# Designing a nanobody against a Helicobacter Spx/MgsR protein

Nonpolar side chains lay among charged ones on this site, posing a classic problem: how to cover oily surface without stripping water from charges that have no partner. The target was an Spx/MgsR family RNA polymerase-binding regulatory protein from Helicobacter, and the binder was a nanobody. All structures and effects on binding were computed, not measured.

Target sequence: MIKIYGIKNCNSMKKAFVFLDNLGIKYEFVDFKKCVISKEFVEKIINLRSIESVVNTKGTTFRKLKDFGLFGDLSGVNAEIIASNPALIKRPLIVKFSKDCNLDSIESVFIGLNEMEKLKA

Starting nanobody: QVQLQESGGGLVQAGGSLRLSCAASGSLSKNAISGWYRQAPGKEREFVATISRSGGTNYADSVKGRFTISRDNAKNTVYLQMNSLKPEDTAVYYCAVLDWGPRSGWAPIIYWGQGTQVTVSS

Structure prediction before any mutation:
Amino acid sequence: MIKIYGIKNCNSMKKAFVFLDNLGIKYEFVDFKKCVISKEFVEKIINLRSIESVVNTKGTTFRKLKDFGLFGDLSGVNAEIIASNPALIKRPLIVKFSKDCNLDSIESVFIGLNEMEKLKA
Amino acid sequence: QVQLQESGGGLVQAGGSLRLSCAASGSLSKNAISGWYRQAPGKEREFVATISRSGGTNYADSVKGRFTISRDNAKNTVYLQMNSLKPEDTAVYYCAVLDWGPRSGWAPIIYWGQGTQVTVSS
Repeated sequence: MIKIYGIKNCNSMKKAFVFLDNLGIKYEFVDFKKCVISKEFVEKIINLRSIESVVNTKGTTFRKLKDFGLFGDLSGVNAEIIASNPALIKRPLIVKFSKDCNLDSIESVFIGLNEMEKLKA
Repeated sequence: QVQLQESGGGLVQAGGSLRLSCAASGSLSKNAISGWYRQAPGKEREFVATISRSGGTNYADSVKGRFTISRDNAKNTVYLQMNSLKPEDTAVYYCAVLDWGPRSGWAPIIYWGQGTQVTVSS
């Protein structure tokens, strides 16, 4: 089971949907606008990858949160902040589950358009 | 449009306590973060505390153990309990909300209150 996370009308997400559809891959889209993601989910993704892989430090969201005083730099960003501000997450976020789509069944995590070629394997 | 109204400021003796309230009008997304900031005369506005809608908190080092942020989702209100107050806590305290949802065009936006004065005397 593959879930793809992001914001529906984002250019990166449109490209991601086309890529998945062309490969015939079944997926569920999870829209950050409609769903709250948990701190525990974010912690798991960070543990499997890294904070640097997950967080978009070049976007306006990162700058606004830094200016708001939530953190001084990336080292101050934690799962709670990310879960509360999912626009921080690089898009697309693609999670492959081996079974029931629970946190213990996450097989792999792909982040950004550049990693989508890995889904062909 | 979100509007924020602070209350609870005033004059207090060092070692005393105050409780600030911030009532929000309008709808906030489930991802909104509420916070308190303060600005002393001649200084830049500084972070004090934040709370997410799920209840996760973050504090400036200068207030840890003395200040507690909390929320009442039913009243759409955030509180700052300030204990063991020191003269250096004297400032205008601002409520702020960081939100990202349809009202913000799905980009983060910050709403600020007008501030409430806290004065801690020796």

Numbering ran sequentially along each chain, not by an antibody scheme. Each step made replacements in the working design, the best nanobody so far, and was compared with it.

## 1. p.Leu98Phe + p.Trp100Tyr

This CDR3 pair was expected to reduce affinity and was dropped. The binder's Leu98 had rested against target Leu65 and Phe68, and its Trp100 against target Phe32, Pro86 and Ala87. The variant could not be placed reliably, so neither replacement could be singled out.

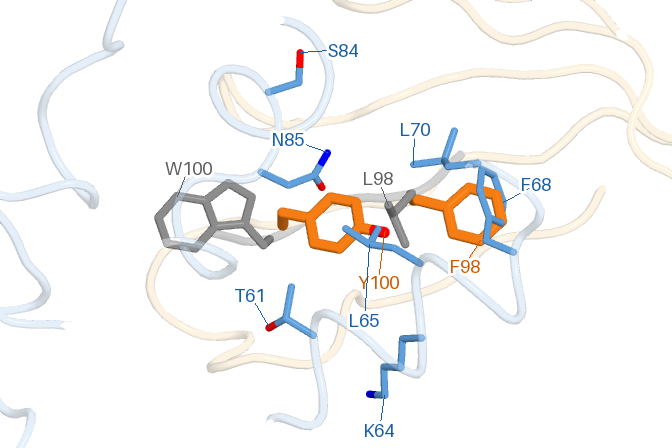
Here p.Leu98Phe + p.Trp100Tyr is overlaid on the earlier pose near target Leu65, Phe68 and Asn85, with old side chains gray, new ones orange and target residues blue. Dashes in these pictures mark polar contacts in a single prediction; a bond that most other predictions lack is treated as absent in the text.

## 2. p.Trp106Asp

Predicted affinity was essentially unchanged, and the working design stayed. In CDR3, Trp106 had leaned on target Lys33. The aspartate's contacts were uncertain, but the large ring seemed dispensable.

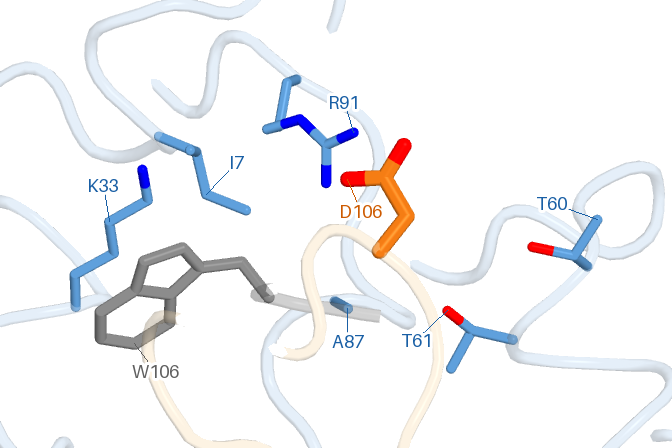
The p.Trp106Asp variant is overlaid on the earlier pose near target Lys33, Thr61 and Arg91.

## 3. p.Trp100Lys

Lysine here was expected to reduce affinity and was discarded. No dependable pose emerged. The replacement removed the ring covering target Phe32, Pro86 and Ala87, and may have brought a positive charge too near target Lys33.

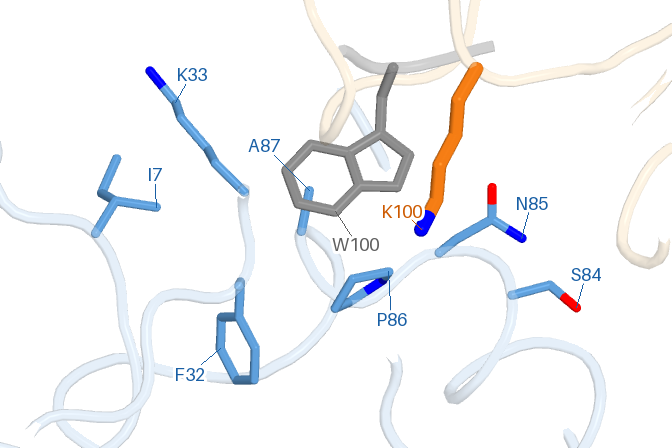
The p.Trp100Lys replacement is shown with target Phe32, Lys33, Pro86 and Ala87.

## 4. p.Asn31Ala + p.Ile33Lys

Affinity was expected to fall with this CDR1 pair, which was set aside. Both original residues had touched target Ser84, and Ile33 also met target Leu70. A charge beside that leucine could be costly, although the pose was too uncertain to show this.

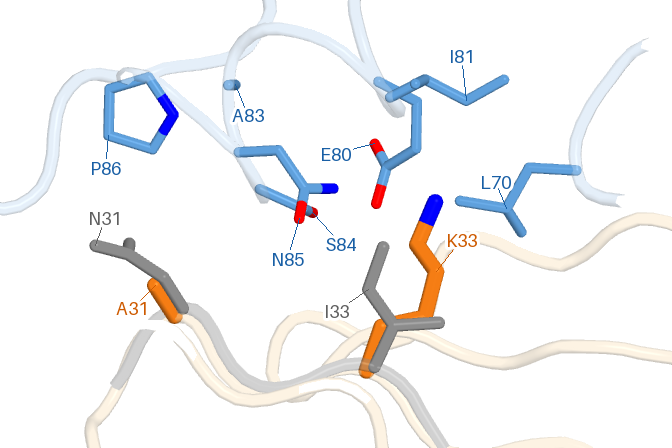
The p.Asn31Ala + p.Ile33Lys variant is overlaid on the earlier pose near target Leu70 and Ser84.

## 5. p.Lys30Tyr + p.Gly56Tyr

The two tyrosines were expected to enhance affinity and entered the working design. In CDR1, Lys30 had lain against target Val36, whereas Tyr30 only grazed target Ala83 and Pro86. In CDR2, a backbone hydrogen bond from Gly56 to target Glu80 gave way to a light touch from Tyr56. Such sparse contacts did not explain the gain.

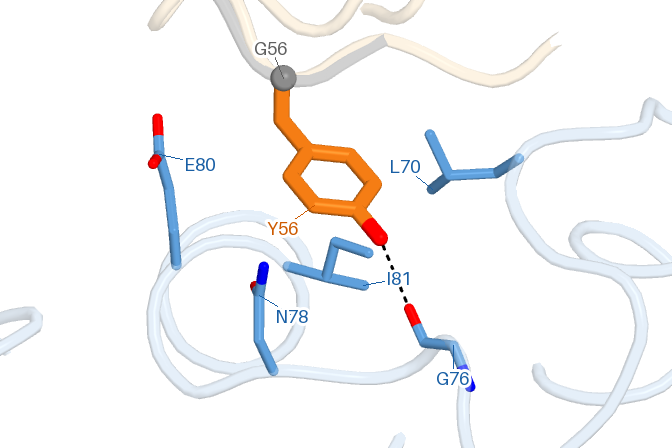
The p.Gly56Tyr replacement is shown near target Leu70, Glu80 and Ile81, with the old binder overlaid on the new pose.

## 6. p.Ile33Val

This shortening was expected to reduce affinity, so isoleucine stayed. Binder Ile33 had contacted target Leu70, and the variant had no trustworthy pose. With its neighbors as they were, valine may have left a gap.

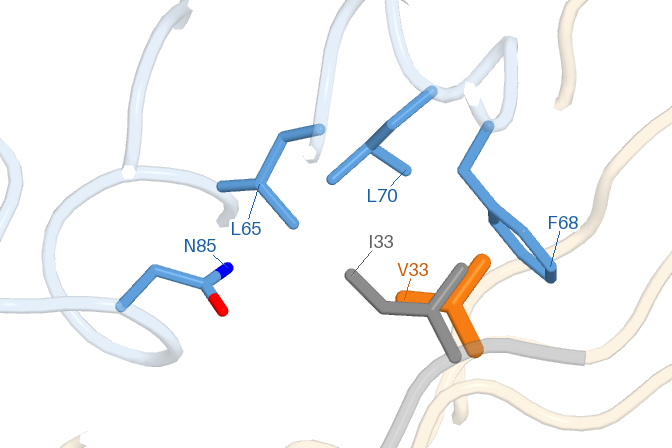
The p.Ile33Val replacement is shown with target Leu65, Phe68 and Leu70.

## 7. p.Ile33Val + p.Ser52Ile + p.Trp106Asp + p.Ile110Leu

Together, these were expected to enhance affinity, and all were carried forward. Binder Val33 now reached target Leu65 and Phe68 as well as Leu70. In CDR2, Ser52 had merely brushed target Glu80, while Ile52 nestled against Leu70, Glu80 and Ser84. Binder Asp106 gave up the tryptophan's contact with target Lys33 for a salt bridge to Arg91 and a backbone hydrogen bond to Thr61. In CDR3, Leu110 kept the contact with target Phe68.

Elsewhere, framework Tyr37 gained a hydrogen bond to the backbone of target Asp67, and binder Asn31 lost one to that of target Ser84. Neither Val33 nor Asp106 had helped alone. Ile52 may have complemented the smaller valine, but its contribution was not isolated.

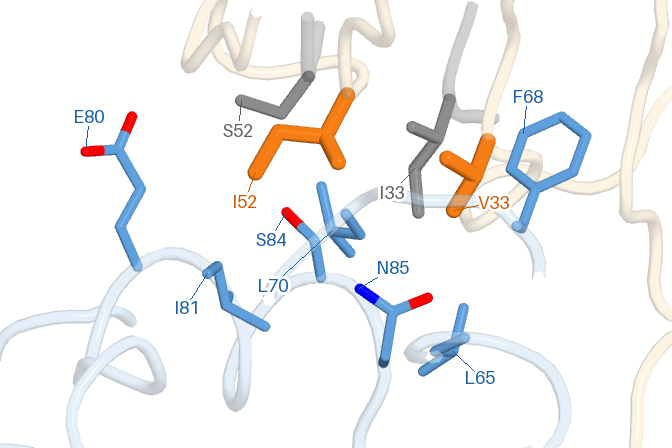
The p.Ile33Val + p.Ser52Ile replacements are shown with target Leu65, Phe68, Leu70 and Glu80.

## 8. p.Trp100Glu + p.Ala107Asp

Little change in affinity was expected from these CDR3 acids, and they were not retained. Binder Trp100 had contacted target Ala87, while Glu100 just skimmed Lys33. Binder Asp107 kept alanine's contact with target Thr60 but not Lys64. Binder Ser104 gained a hydrogen bond to the backbone of target Lys8, perhaps offsetting the loss of the salt bridge from binder Asp106 to target Arg91.

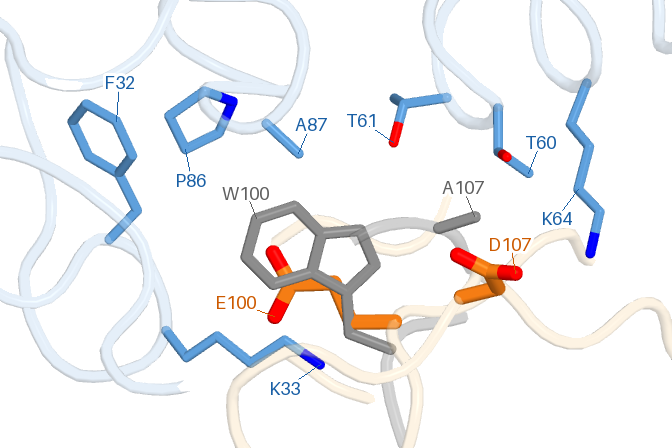
The p.Trp100Glu + p.Ala107Asp replacements are shown with target Lys33, Thr60, Lys64 and Ala87.

## 9. p.Ala107Asp

Alone, the aspartate left expected affinity about level, so alanine remained. Packing against target Thr60 and Lys64 dwindled to a faint contact with Thr60, and binder Ile52 lost touch with target Ser84. A nearby lysine did not guarantee a salt bridge.

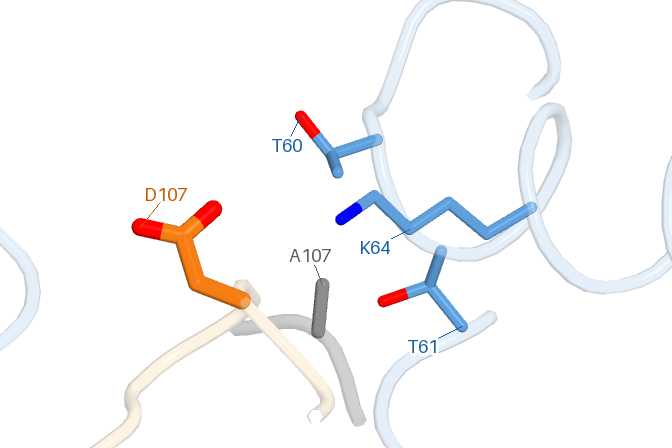
The p.Ala107Asp replacement is shown with target Thr60, Thr61 and Lys64.

## 10. p.Val33Ser + p.Thr50Ser + p.Leu98Gly + p.Gly105Ser

This set was expected to reduce affinity sharply and was rejected. The binder's Val33, Thr50 (CDR2) and Leu98 had together covered target Leu65, Phe68, Gly69 and Leu70, while its Gly105 (CDR3) scarcely met target Ile7 and Lys33. No reliable pose remained, plausibly because so much nonpolar packing was removed at once.

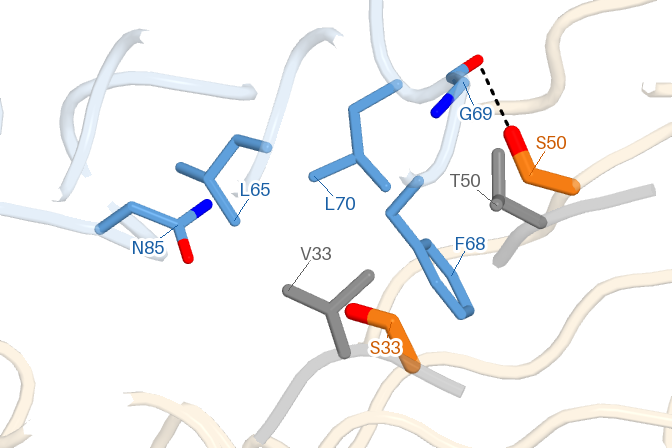
The p.Val33Ser + p.Thr50Ser replacements are shown with target Leu65, Phe68, Gly69 and Leu70.

## 11. p.Ile52Gly + p.Ser54Lys + p.Gly101Gln + p.Ser104Arg

A large drop in affinity was expected, and the working design stood. In CDR2, the set removed Ile52's packing around target Leu70 and Ser54's hydrogen bond to target Glu80. In CDR3, Gly101 had bonded to target Lys33 through its backbone, and Ser104 had grazed the same lysine. The new pose was uncertain, but lost packing and an arginine near Lys33 were possible causes.

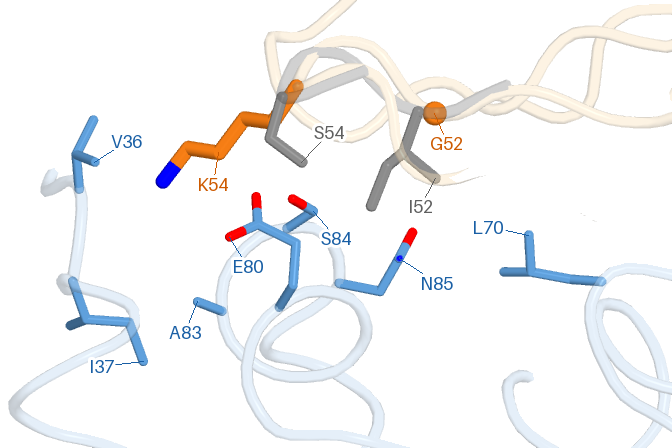
The p.Ile52Gly + p.Ser54Lys replacements are shown with target Leu70, Glu80 and Ser84.

## 12. p.Leu98Val + p.Gly101Lys

The pair was expected to reduce affinity and was not kept. Binder Val98 still met target Phe68 but no longer reached Leu65, and binder Ile52 lost target Ser84. Binder Lys101 preserved the backbone hydrogen bond to target Lys33. Shorter reach or neighboring positive charges could account for the decline.

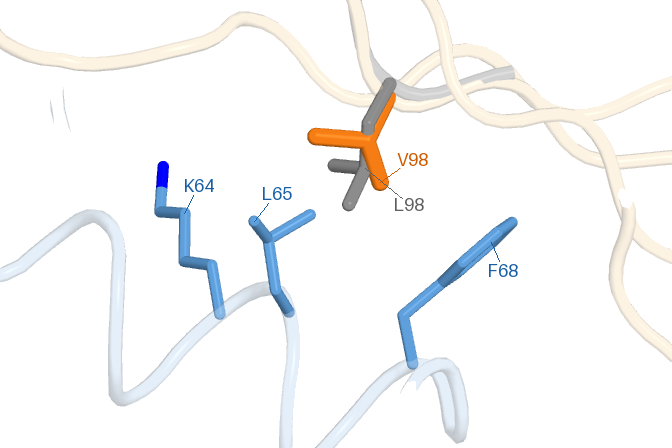
The p.Leu98Val replacement is shown with target Lys64, Leu65 and Phe68.

## 13. p.Gly105Phe

Phenylalanine was expected to enhance affinity and joined the working design. Where glycine had only brushed target Ile7 and Lys33, the ring packed against both, plus Phe32, Pro86 and Ala87. Binder Tyr56 also gained contact with target Leu70. Covering a largely nonpolar patch probably explained the benefit of this single replacement.

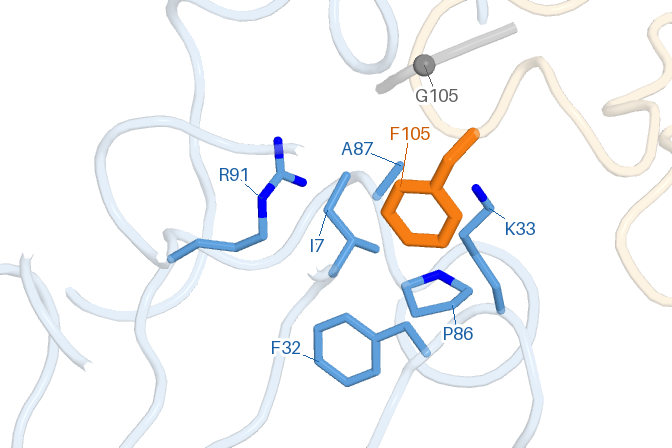
The p.Gly105Phe replacement is shown with target Ile7, Phe32, Lys33, Pro86 and Ala87.

## 14. p.Thr50Trp + p.Ile52Tyr

These larger CDR2 residues were expected to reduce affinity greatly and were discarded. Binder Trp50 kept threonine's contact with target Leu70 and its hydrogen bond to the Gly69 backbone, but lost packing against Phe68 and Gly69. Binder Tyr52 stayed on target Leu70 but left Glu80 for Ser84 and a hydrogen bond to Asn85.

Binder Pro108 gained a backbone hydrogen bond to target Lys64, yet binder Tyr37 and Ser54 lost their bonds to target Asp67 and Glu80, respectively. The added bulk may have shifted the nanobody off these partners.

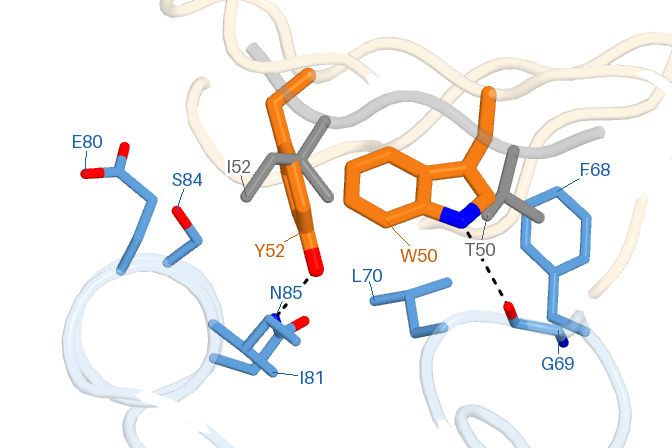
The p.Thr50Trp + p.Ile52Tyr replacements are shown with target Phe68, Gly69, Leu70, Glu80 and Asn85.

## 15. p.Trp100Glu + p.Ala107Asp

This time the pair was expected to enhance affinity, and it was adopted. Binder Trp100, by now resting on target Thr61 and Leu65, became a glutamate that only grazed Lys33. Binder Ala107 had no stable contact, whereas Asp107 met target Thr60 and formed a salt bridge with Lys64. Binder Pro108 added a backbone hydrogen bond to that lysine.

Only binder Phe105 distinguished this background from step 8. It had taken over Trp100's original patch and may have positioned the loop for charge pairing.

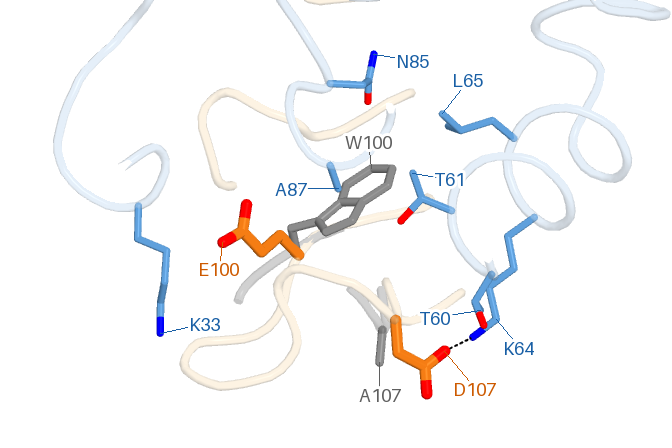
The p.Trp100Glu + p.Ala107Asp replacements are shown with target Lys33, Thr60, Lys64 and Leu65.

## The final design and the target's preferences

The best design combined steps 5, 7, 13 and 15. Its interface was predicted with confidence, and its expected affinity was far above that of the start.

Final nanobody: QVQLQESGGGLVQAGGSLRLSCAASGSLSYNAVSGWYRQAPGKEREFVATIIRSGYTNYADSVKGRFTISRDNAKNTVYLQMNSLKPEDTAVYYCAVLDEGPRSFDDPILYWGQGTQVTVSS

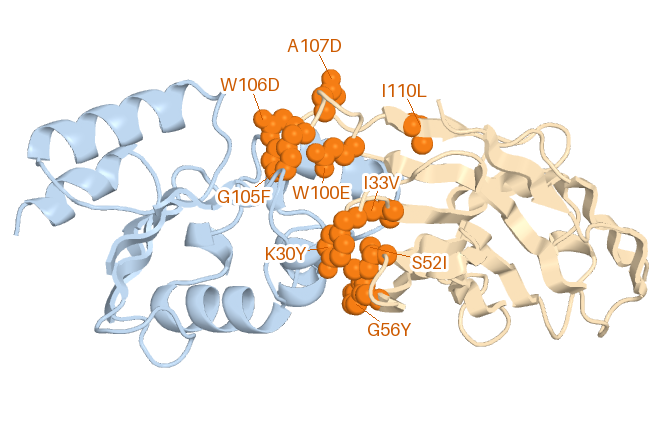
The whole final complex is shown with the target pale blue, the binder pale orange and side chains that differ from the start as orange spheres.

The predictions favored nonpolar cover on two target patches. Around Leu65, Phe68 and Leu70, this came from medium-sized binder side chains at Val33, Thr50, Ile52, Leu98 and Leu110, flanked by Tyr37 and Tyr56. Around target Ile7, Phe32, Pro86 and Ala87, it came from an aromatic ring at binder position 105.

The favored polar groups had definite partners. Binder Ser54 bonded to target Glu80, binder Tyr37, Thr50 and Asn58 to the target backbone from Asp67 to Gly69, and binder Asp106 and Asp107 to target Arg91 and Lys64. Those acids appeared in improved designs only alongside other replacements.

The predictions disfavored lysine at binder position 100 and, on evidence from combined replacements, other added positive charges, shrinking or enlarging Leu98, and either trimming or adding bulky rings at positions 50 and 52.